# Mutating an antibody Fv against a Lachnospiraceae helix-turn-helix

Target, a helix-turn-helix protein from Lachnospiraceae bacterium: MENITSNLRNVRTEKNISQLELSAKTGISVRCIKYYEALTRIPSLLNAYKLSETLETPITELFPYSDKTT

Starting Fv, with heavy and light chains each numbered sequentially: VH: QVQLVQSGAEVKKPGASVKVSCKASGYTFTKYSMSWVRQAPGQGLEWMGVIYRGGSTAYAQKLQGRVTMTTDTSTSTAYMELRSLRSDDTAVYYCARRDQGSMDVWGQGTTVTVSS VL: DIQMTQSPSSLSASVGDRVTITCRASEDIEDYLSWYQQKPGKAPKLLIYAADKLDTGVPSRFSGSGSGTDFTLTISSLQPEDFATYYCQQSHNKRTFGQGTKLEIK

Predicted complex (target, then binder):
């Protein structure tokens, strides 16, 4: 969470997919999708893969890791 | 210094294609996605699409089927190709680095003129 | 599609004035709004992201506010270099720019 951000909303909307449509395609509830977009909850590994496959976008784009060691 | 340098101006005829390059320097190219935005003479900004760091893309609906965005990570260069050009494609074309959905670094722009 | 309407389309103001530009979304876009500045012949420059967050290196006289459908960009004390066109952009669903606001300095 400290070094992870969510790009899920940006990618989903840029690919013109609604939260409801994404929910139907992944089996992830709309409530959880909202949590993942706001990053108030981190998706499980399984759910991250479902999102990645459905959106045809790598997990590292959906939830980028930021290295802040300087 | 973070910088995006685009290829030079192009003059094209209707029906042709154009491919604009955007070379990045001063940052880790593979850590950011790239958006493309255009601006017709005297008009506002129009978002064209994005290529994500993993190579997948999303395009504005009105350009779907005519546009292709690619990258070459070995040269840190992004490309935008627009096919089947029309006179209303005359514009300045910008590449812009994406950070969290905002476009924080922009190229200098490439003028593409489409005329008979 | 989400339409972004800016007000005013243009305005004139004097150095030192407080200037406010508004942006209205046709539907709720939460805080997914950015502001860009574009000077003639130049590429746009990011000023504000997430409605109210100042991009690095942007002078503190710039501020953003709002959420939902109504947003403002404020310049607290106008400087000569602030002559430009300002665009809002929503990123809640696809990406849509406002039509722009041209700021002229008297």
């Amino acid at each position: 969470m400290e070094n992870i951000t969510s790009n899920l909303r940006n990618v989903r909307t840029e690919k013109n997919i609604s939260q409801l449509e994404l929910s139907a395609k992944t089996g992830i509830s709309v409530r959880c999708i909202k949590y993942y977009e706001a990053l108030t909850r981190i998706p499980s590994l399984l759910n991250a893969y479902k999102l990645s496959e459905t959106l045809e976008t790598p997990i590292t784009e959906l939830f980028p890791y930021s290295d802040k060691t300087t | 210094q973070v910088q995006l340098v685009q290829s030079g101006a192009e003059v094209k005829k209707p029906g042709a294609s154009v491919k604009v390059s955007c070379k990045a320097s001063g940052y880790t190219f593979t850590k950011y996605s790239m958006s493309w935005v255009r601006q017709a003479p005297g008009q506002g900004l129009e978002w064209m699409g994005v290529i994500y760091r993993g190579g997948s893309t999303a395009y504005a609906q009105k350009l779907q089927g005519r546009v292709t965005m690619t990258t070459d990570t070995s040269t840190s260069t992004a490309y935008m190709e627009l096919r089947s050009l029309r006179s209303d494609d005359t514009a300045v074309y910008y590449c812009a680095r994406r950070d969290q959905g905002s476009m924080d670094v922009w190229g200098q722009g490439t003028t593409v003129t489409v005329s008979s | 599609d989400i339409q972004m309407t800016q007000s005013p389309s243009s305005l004139s103001a004097s150095v030192g004035d407080r200037v406010t530009i508004t942006c209205r979304a046709s539907e709720d876009i939460e805080d997914y709004l950015s502001w860009y500045q574009q000077k003639p012949g130049k590429a746009p420059k990011l000023l504000i992201y997430a409605a109210d967050k100042l991009d690095t290196g942007v002078p503190s006289r710039f501020s953003g506010s709002g959420s939902g459908t109504d947003f403002t960009l404020t310049i607290s004390s106008l400087q000569p270099e602030d002559f430009a066109t300002y665009y809002c952009q929503q990123s809640h669903n696809k990406r849509t720019f406002g039509q722009g606001t041209k700021l002229e300095i008297k």

All structures and binding effects here are computer predictions, not measurements.

## Mutant 1

What happens when the starting design receives heavy R53W in CDR-H2 and heavy Q100W in CDR-H3?

Result: The pair is predicted to weaken binding. Both mutations swap a polar side chain for a bulky aromatic one, but neither design docks reliably, so contacts cannot explain the change. The starting design remains the running best.

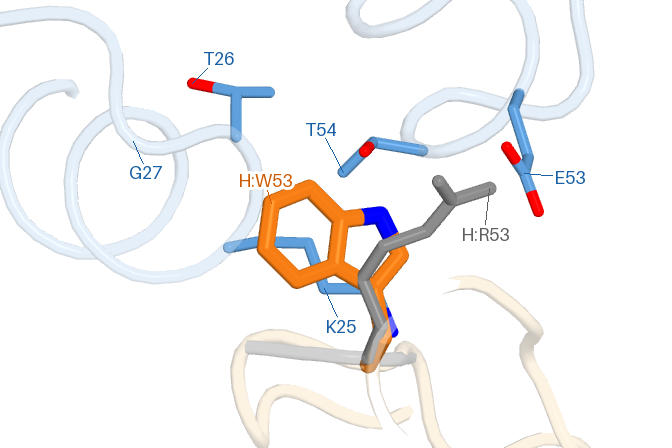
Heavy R53W near target K25, T26, G27, E53 and T54, with the old binder overlaid on the new pose (old side chain gray, new orange, target residues blue). These views use one predicted model apiece and draw its polar contacts as dashes; a bond that most other predictions lack is treated as absent in the text.

## Mutant 2

How does the starting design respond to heavy R53Q with light R95Y in CDR-L3?

Result: Weaker binding is predicted. Two positive charges are removed, but the placement on the target is still uncertain and neither loss can be singled out.

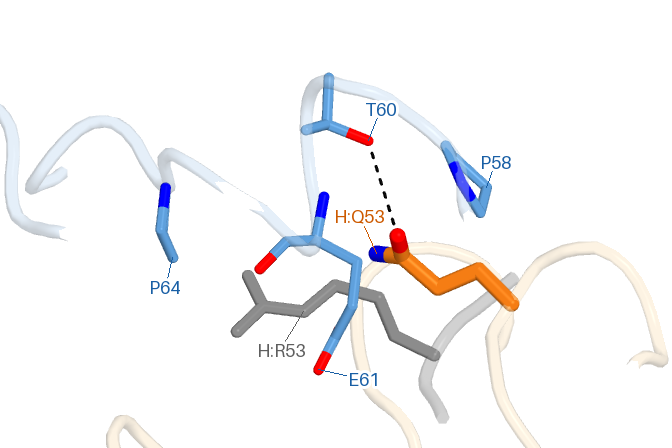
Heavy R53Q with target P58, T60, E61 and P64.

## Mutant 3

What is the effect of heavy Y52R in CDR-H2 together with heavy R98G in CDR-H3?

Result: These mutations are also predicted to weaken binding. An arginine moves from one loop to another, at the cost of an aromatic ring, and there is again no dependable pose to interpret. The starting design stays.

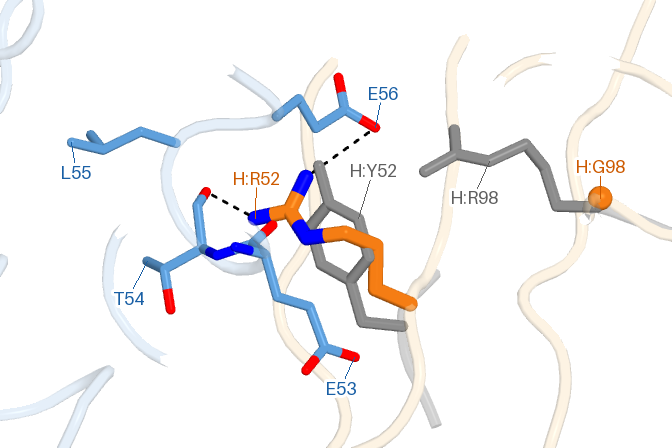
Heavy Y52R and R98G near target E53, T54, L55 and E56, with the old binder overlaid on the new pose.

## Mutant 4

What follows from combining heavy G101P in CDR-H3 with light K94H in CDR-L3?

Result: The combination is predicted to strengthen binding, and a credible pose emerges. Light H94 forms a backbone-to-backbone hydrogen bond with target T13 and rests against target N16, while heavy P101 only grazes target N10. Proline may help by stiffening CDR-H3, though the two effects cannot be separated. This mutant becomes the running best.

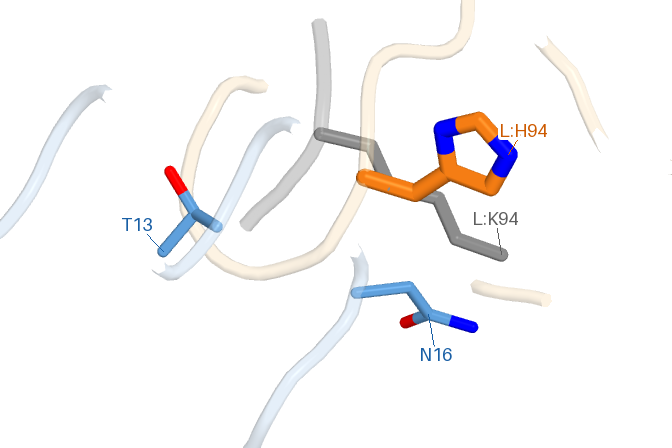
Light K94H with target T13 and N16.

## Mutant 5

What does heavy R53M do to the running best?

Result: Predicted binding is essentially unchanged. Heavy R53 forms a salt bridge with target E61 and lies against target P64. Methionine gives up both, but keeps the backbone hydrogen bond to E61 and leans on that residue, which may offset the loss. The mutation is not kept.

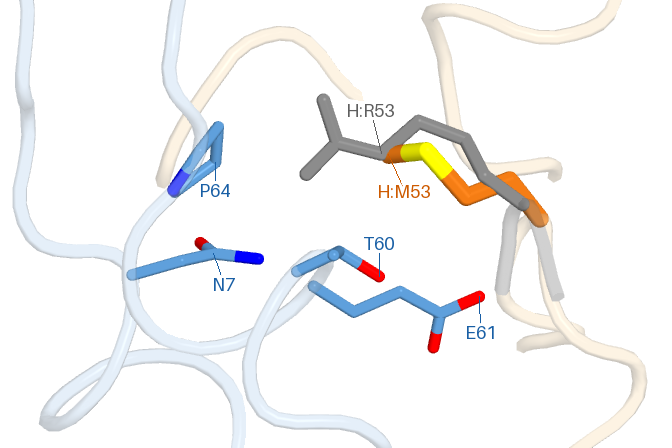
Heavy R53M with target N7, T60, E61 and P64.

## Mutant 6

How do heavy V50T and heavy Y52H, both in CDR-H2, affect binding?

Result: Together they are predicted to weaken it greatly, and the pose becomes unreliable. In the running best, heavy V50 touches target E14, while heavy Y52 lies against target V11, E14 and E61 and hydrogen-bonds to E14. Histidine may be too short to replace tyrosine, and threonine makes a nonpolar contact more polar. Either could be responsible, and both are discarded.

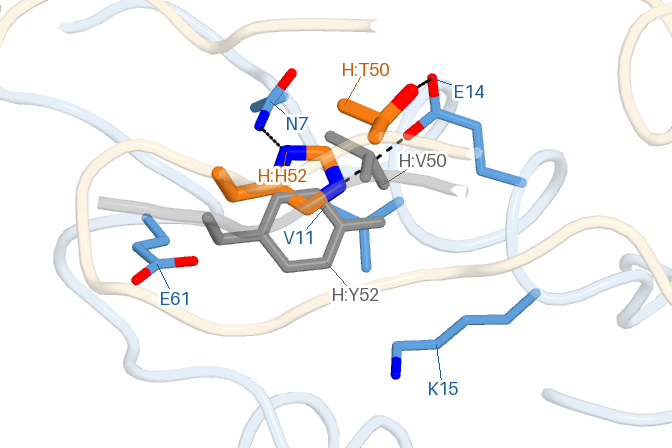
Heavy Y52H and V50T with target N7, V11, E14, K15 and E61.

## Mutant 7

What changes with light H94M?

Result: The prediction shows no real change in binding. Like histidine, methionine hydrogen-bonds to target T13 through the backbone and sits against target N16. A main-chain bond needs no particular side chain, which probably explains the tolerance. The running best keeps light H94.

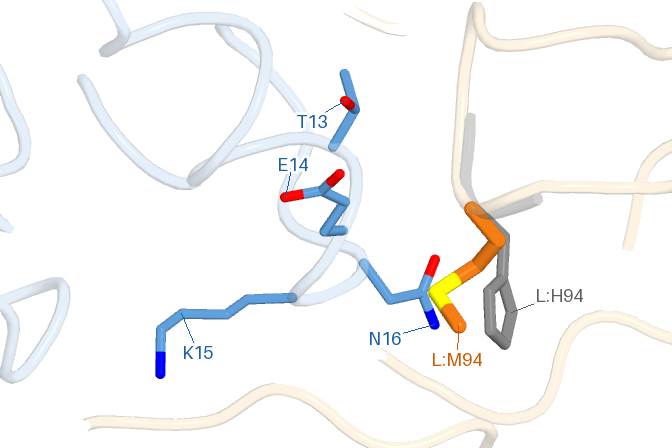
Light H94M with target T13, E14, K15 and N16.

## Mutant 8

What is the outcome of heavy R98L in CDR-H3?

Result: This single mutation is predicted to strengthen binding greatly, and it joins the running best. Heavy R98 makes salt bridges with target E14 and E61 and a hydrogen bond to target N7, whereas leucine merely brushes E14.

The surrounding interface shifts. Heavy Y52 gains contact with target K15 and T57, and heavy R53 hydrogen-bonds to the backbone of target T60. Heavy V50 leaves target E14, heavy R53 leaves target P64, and heavy T57 loses its backbone bond to target K15. One inference is that arginine's bulk, or the cost of burying its charge, outweighs its salt bridges, and that leucine lets CDR-H2 settle more favorably.

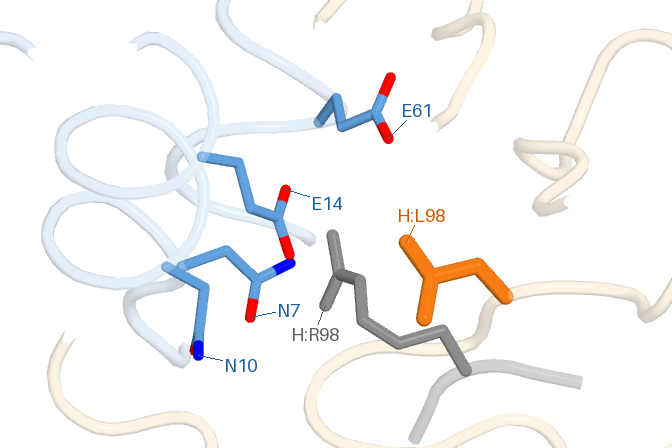
Heavy R98L with target N7, N10, E14 and E61.

## Mutant 9

What happens with light H94K and light R95K, neighbors in CDR-L3?

Result: Stronger binding is predicted, and both are carried forward. Light K94, the starting residue restored, keeps a backbone hydrogen bond to target T13 and a hydrogen bond to target N16. It loses histidine's bond to the T13 backbone but nestles against N16. Light K95 preserves the salt bridge with target E14, and light N93 gains contact with T13. The loop may fit more closely, but neither lysine can be credited alone.

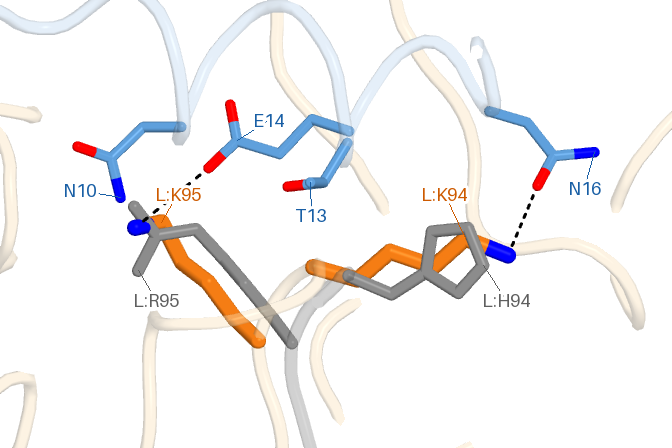
Light H94K and R95K with target N10, T13, E14 and N16.

## Mutant 10

How does the running best fare with heavy Q100G?

Result: Predicted binding weakens sharply, and the pose is no longer trustworthy. Heavy Q100 lies along target N7 and N10 and hydrogen-bonds to target E14. Glycine has no side chain to do either job and may also loosen CDR-H3. Glutamine stays.

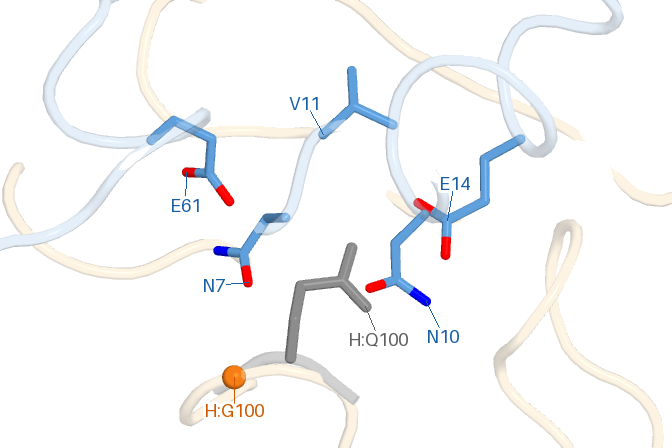
Heavy Q100G overlaid on the earlier design's pose, with target N7, N10, V11, E14 and E61.

## Mutant 11

What does light H92Y in CDR-L3 do?

Result: It is predicted to weaken binding severely, leaving no reliable placement. Light H92 rests against target R9 and hydrogen-bonds to it through both backbone and side chain. Tyrosine is also aromatic, but it is longer and lacks the ring nitrogens, so it probably cannot reproduce that geometry. Histidine is retained.

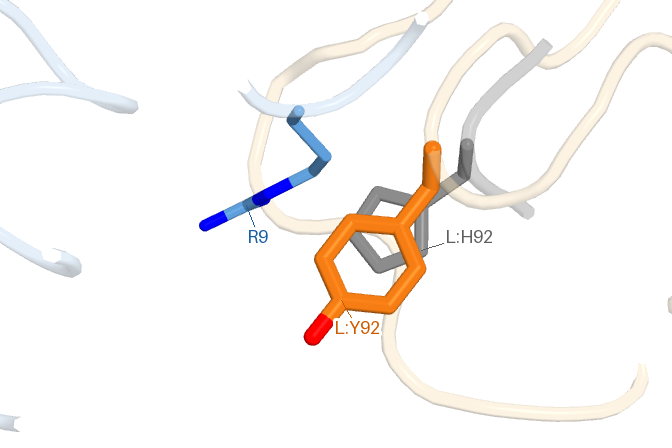
Light H92Y with target R9.

## Mutant 12

What does heavy R53M do now that the running best carries heavy L98, light K94 and light K95?

Result: Here it is predicted to strengthen binding, and it is adopted. Arginine's salt bridge with target E61 and its bond to the backbone of target T60 disappear, as does a hydrogen bond from heavy S56 to target T57. Methionine keeps the backbone bond and close contact with E61, and also reaches target P58.

A flexible nonpolar side chain suits a proline ring. That contact is absent in mutant 5, where the same mutation is neutral, so the benefit seems to depend on how the rest of the interface positions CDR-H2.

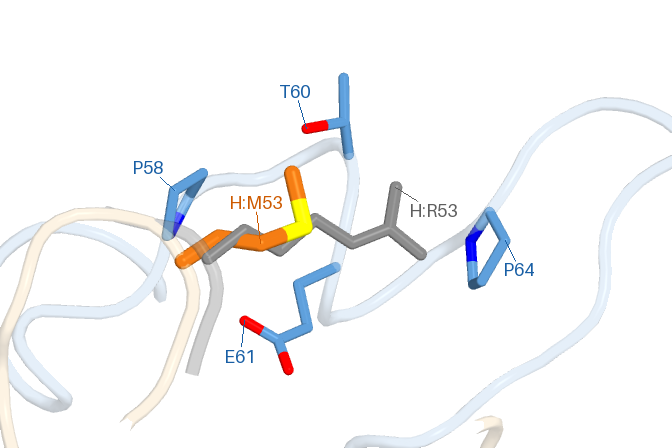
Heavy R53M with target P58, T60, E61 and P64.

## Mutant 13

What is the effect of heavy M53A paired with heavy D99Y in CDR-H3?

Result: The pair is predicted to weaken binding. Alanine keeps the backbone bond to target E61 but loses methionine's side-chain contact with target P58 and E61. Heavy D99 has no lasting contact with the target, and tyrosine only skims target P64 and K68. The lost packing is a plausible cause, although D99Y may contribute. Neither mutation is kept.

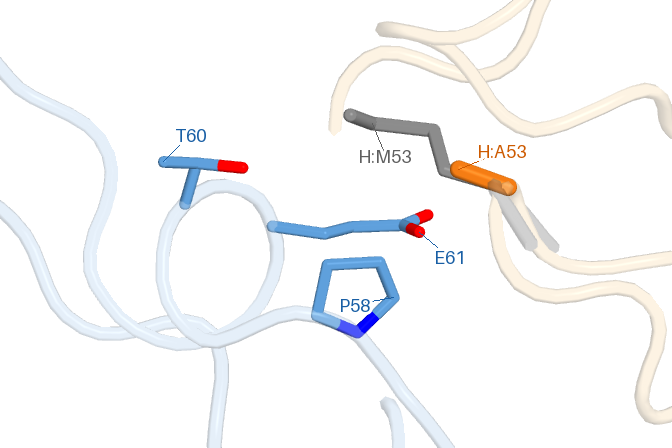
Heavy M53A with target P58, T60 and E61.

## Mutant 14

How does binding respond to heavy M53Q with light K95Y?

Result: A large drop in binding is predicted, along with an uncertain pose. Glutamine puts a polar amide where methionine meets target P58, and tyrosine cannot form lysine's salt bridge with target E14. The same two residues also fare poorly in mutant 2, but their effects remain entangled. The running best is unchanged.

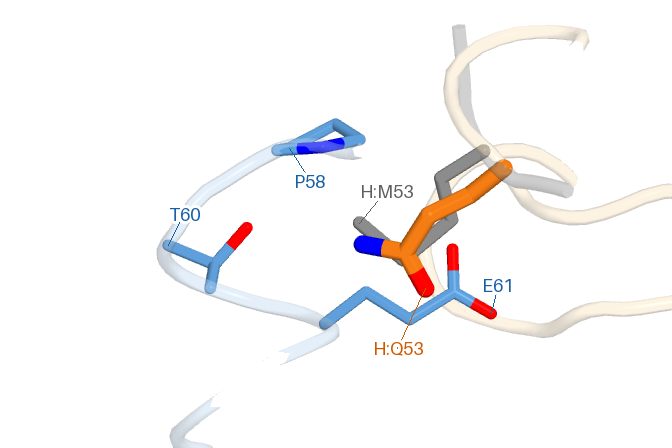
Heavy M53Q overlaid on the earlier design's pose, with target P58, T60 and E61.

## Mutant 15

What happens when heavy Q100G is combined with light K95Y?

Result: Binding is predicted to weaken greatly, and the mutant does not dock convincingly. Target E14 loses both its hydrogen bond from heavy Q100 and its salt bridge from light K95, and the glutamine's contact with target N7 and N10 goes too. Since Q100G alone is very damaging in mutant 10, this says little about K95Y. Both are set aside.

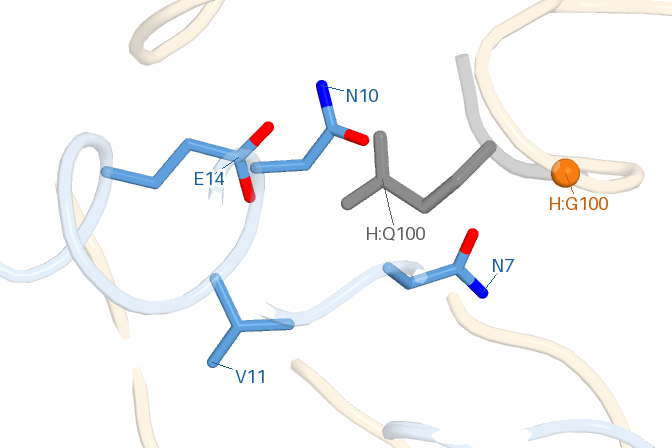
Heavy Q100G overlaid on the earlier design's pose, with target N7, N10, V11 and E14.

## Mutant 16

What is the outcome of heavy S33R in CDR-H1?

Result: The mutation is predicted to weaken binding greatly. Heavy S33 hydrogen-bonds to target E61, while arginine bonds to E61 through its backbone and adds a salt bridge with target E14. Heavy Q100 and P101 gain interactions with target N10, and light Y32 gains a hydrogen bond to target R9. However, heavy W47 and A58 lose contact with E14, and heavy M53 comes away from target P58. The long side chain probably crowds this site and displaces more valuable packing. Serine stays.

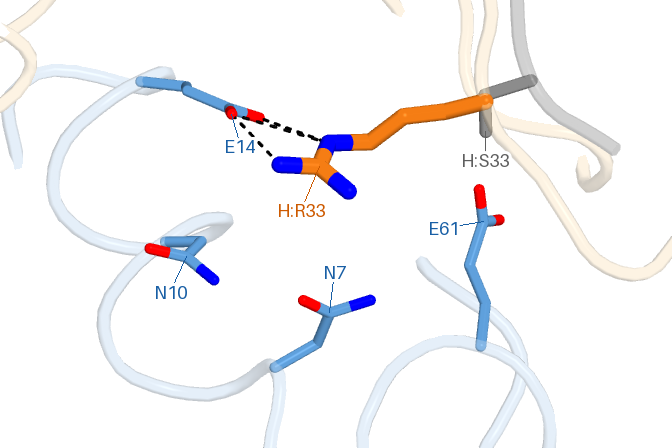
Heavy S33R with target N7, N10, E14 and E61.

## What this target wants from a binder

The best design overall is mutant 12, which differs from the start by heavy R53M, R98L and G101P and light R95K. It has a confidently modelled interface and is predicted to bind far more strongly than the starting design.

Final sequence: VH: QVQLVQSGAEVKKPGASVKVSCKASGYTFTKYSMSWVRQAPGQGLEWMGVIYMGGSTAYAQKLQGRVTMTTDTSTSTAYMELRSLRSDDTAVYYCARLDQPSMDVWGQGTTVTVSS VL: DIQMTQSPSSLSASVGDRVTITCRASEDIEDYLSWYQQKPGKAPKLLIYAADKLDTGVPSRFSGSGSGTDFTLTISSLQPEDFATYYCQQSHNKKTFGQGTKLEIK

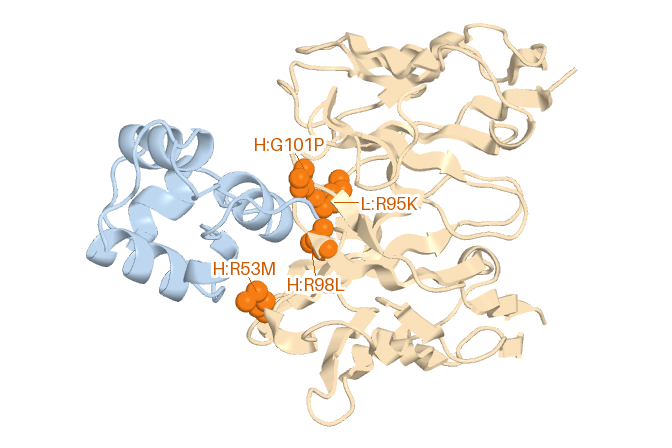
The final complex, with the target pale blue, the binder pale orange and the side chains that differ from the start as orange spheres.

The predictions favor a binder centered on the target helix spanning R9 to K15. Target E14 takes hydrogen bonds from heavy Y52 and Q100, a salt bridge from light K95, and packing from heavy W47 and A58. CDR-L3 follows the same helix, with backbone bonds from light S91, H92 and K94 to target N10, R9 and T13, respectively. Histidine is preferred to tyrosine at light 92, while light 94 accepts some variety.

Around target P58 and E61, the predictions favor a small polar residue at heavy 33 and, given the final surroundings, methionine at heavy 53. Heavy S56 adds hydrogen bonds to target K15 and the backbone of target E56. Leucine is strongly preferred to arginine at heavy 98.

The predictions argue against removing the heavy Q100 side chain and, less certainly because only paired mutations test them, against replacing heavy Y52 or the positive charge at light 95. They also discourage answering every target glutamate with an arginine: at heavy 33, 53 and 98, arginine forms salt bridges, yet the best design has an uncharged residue at each.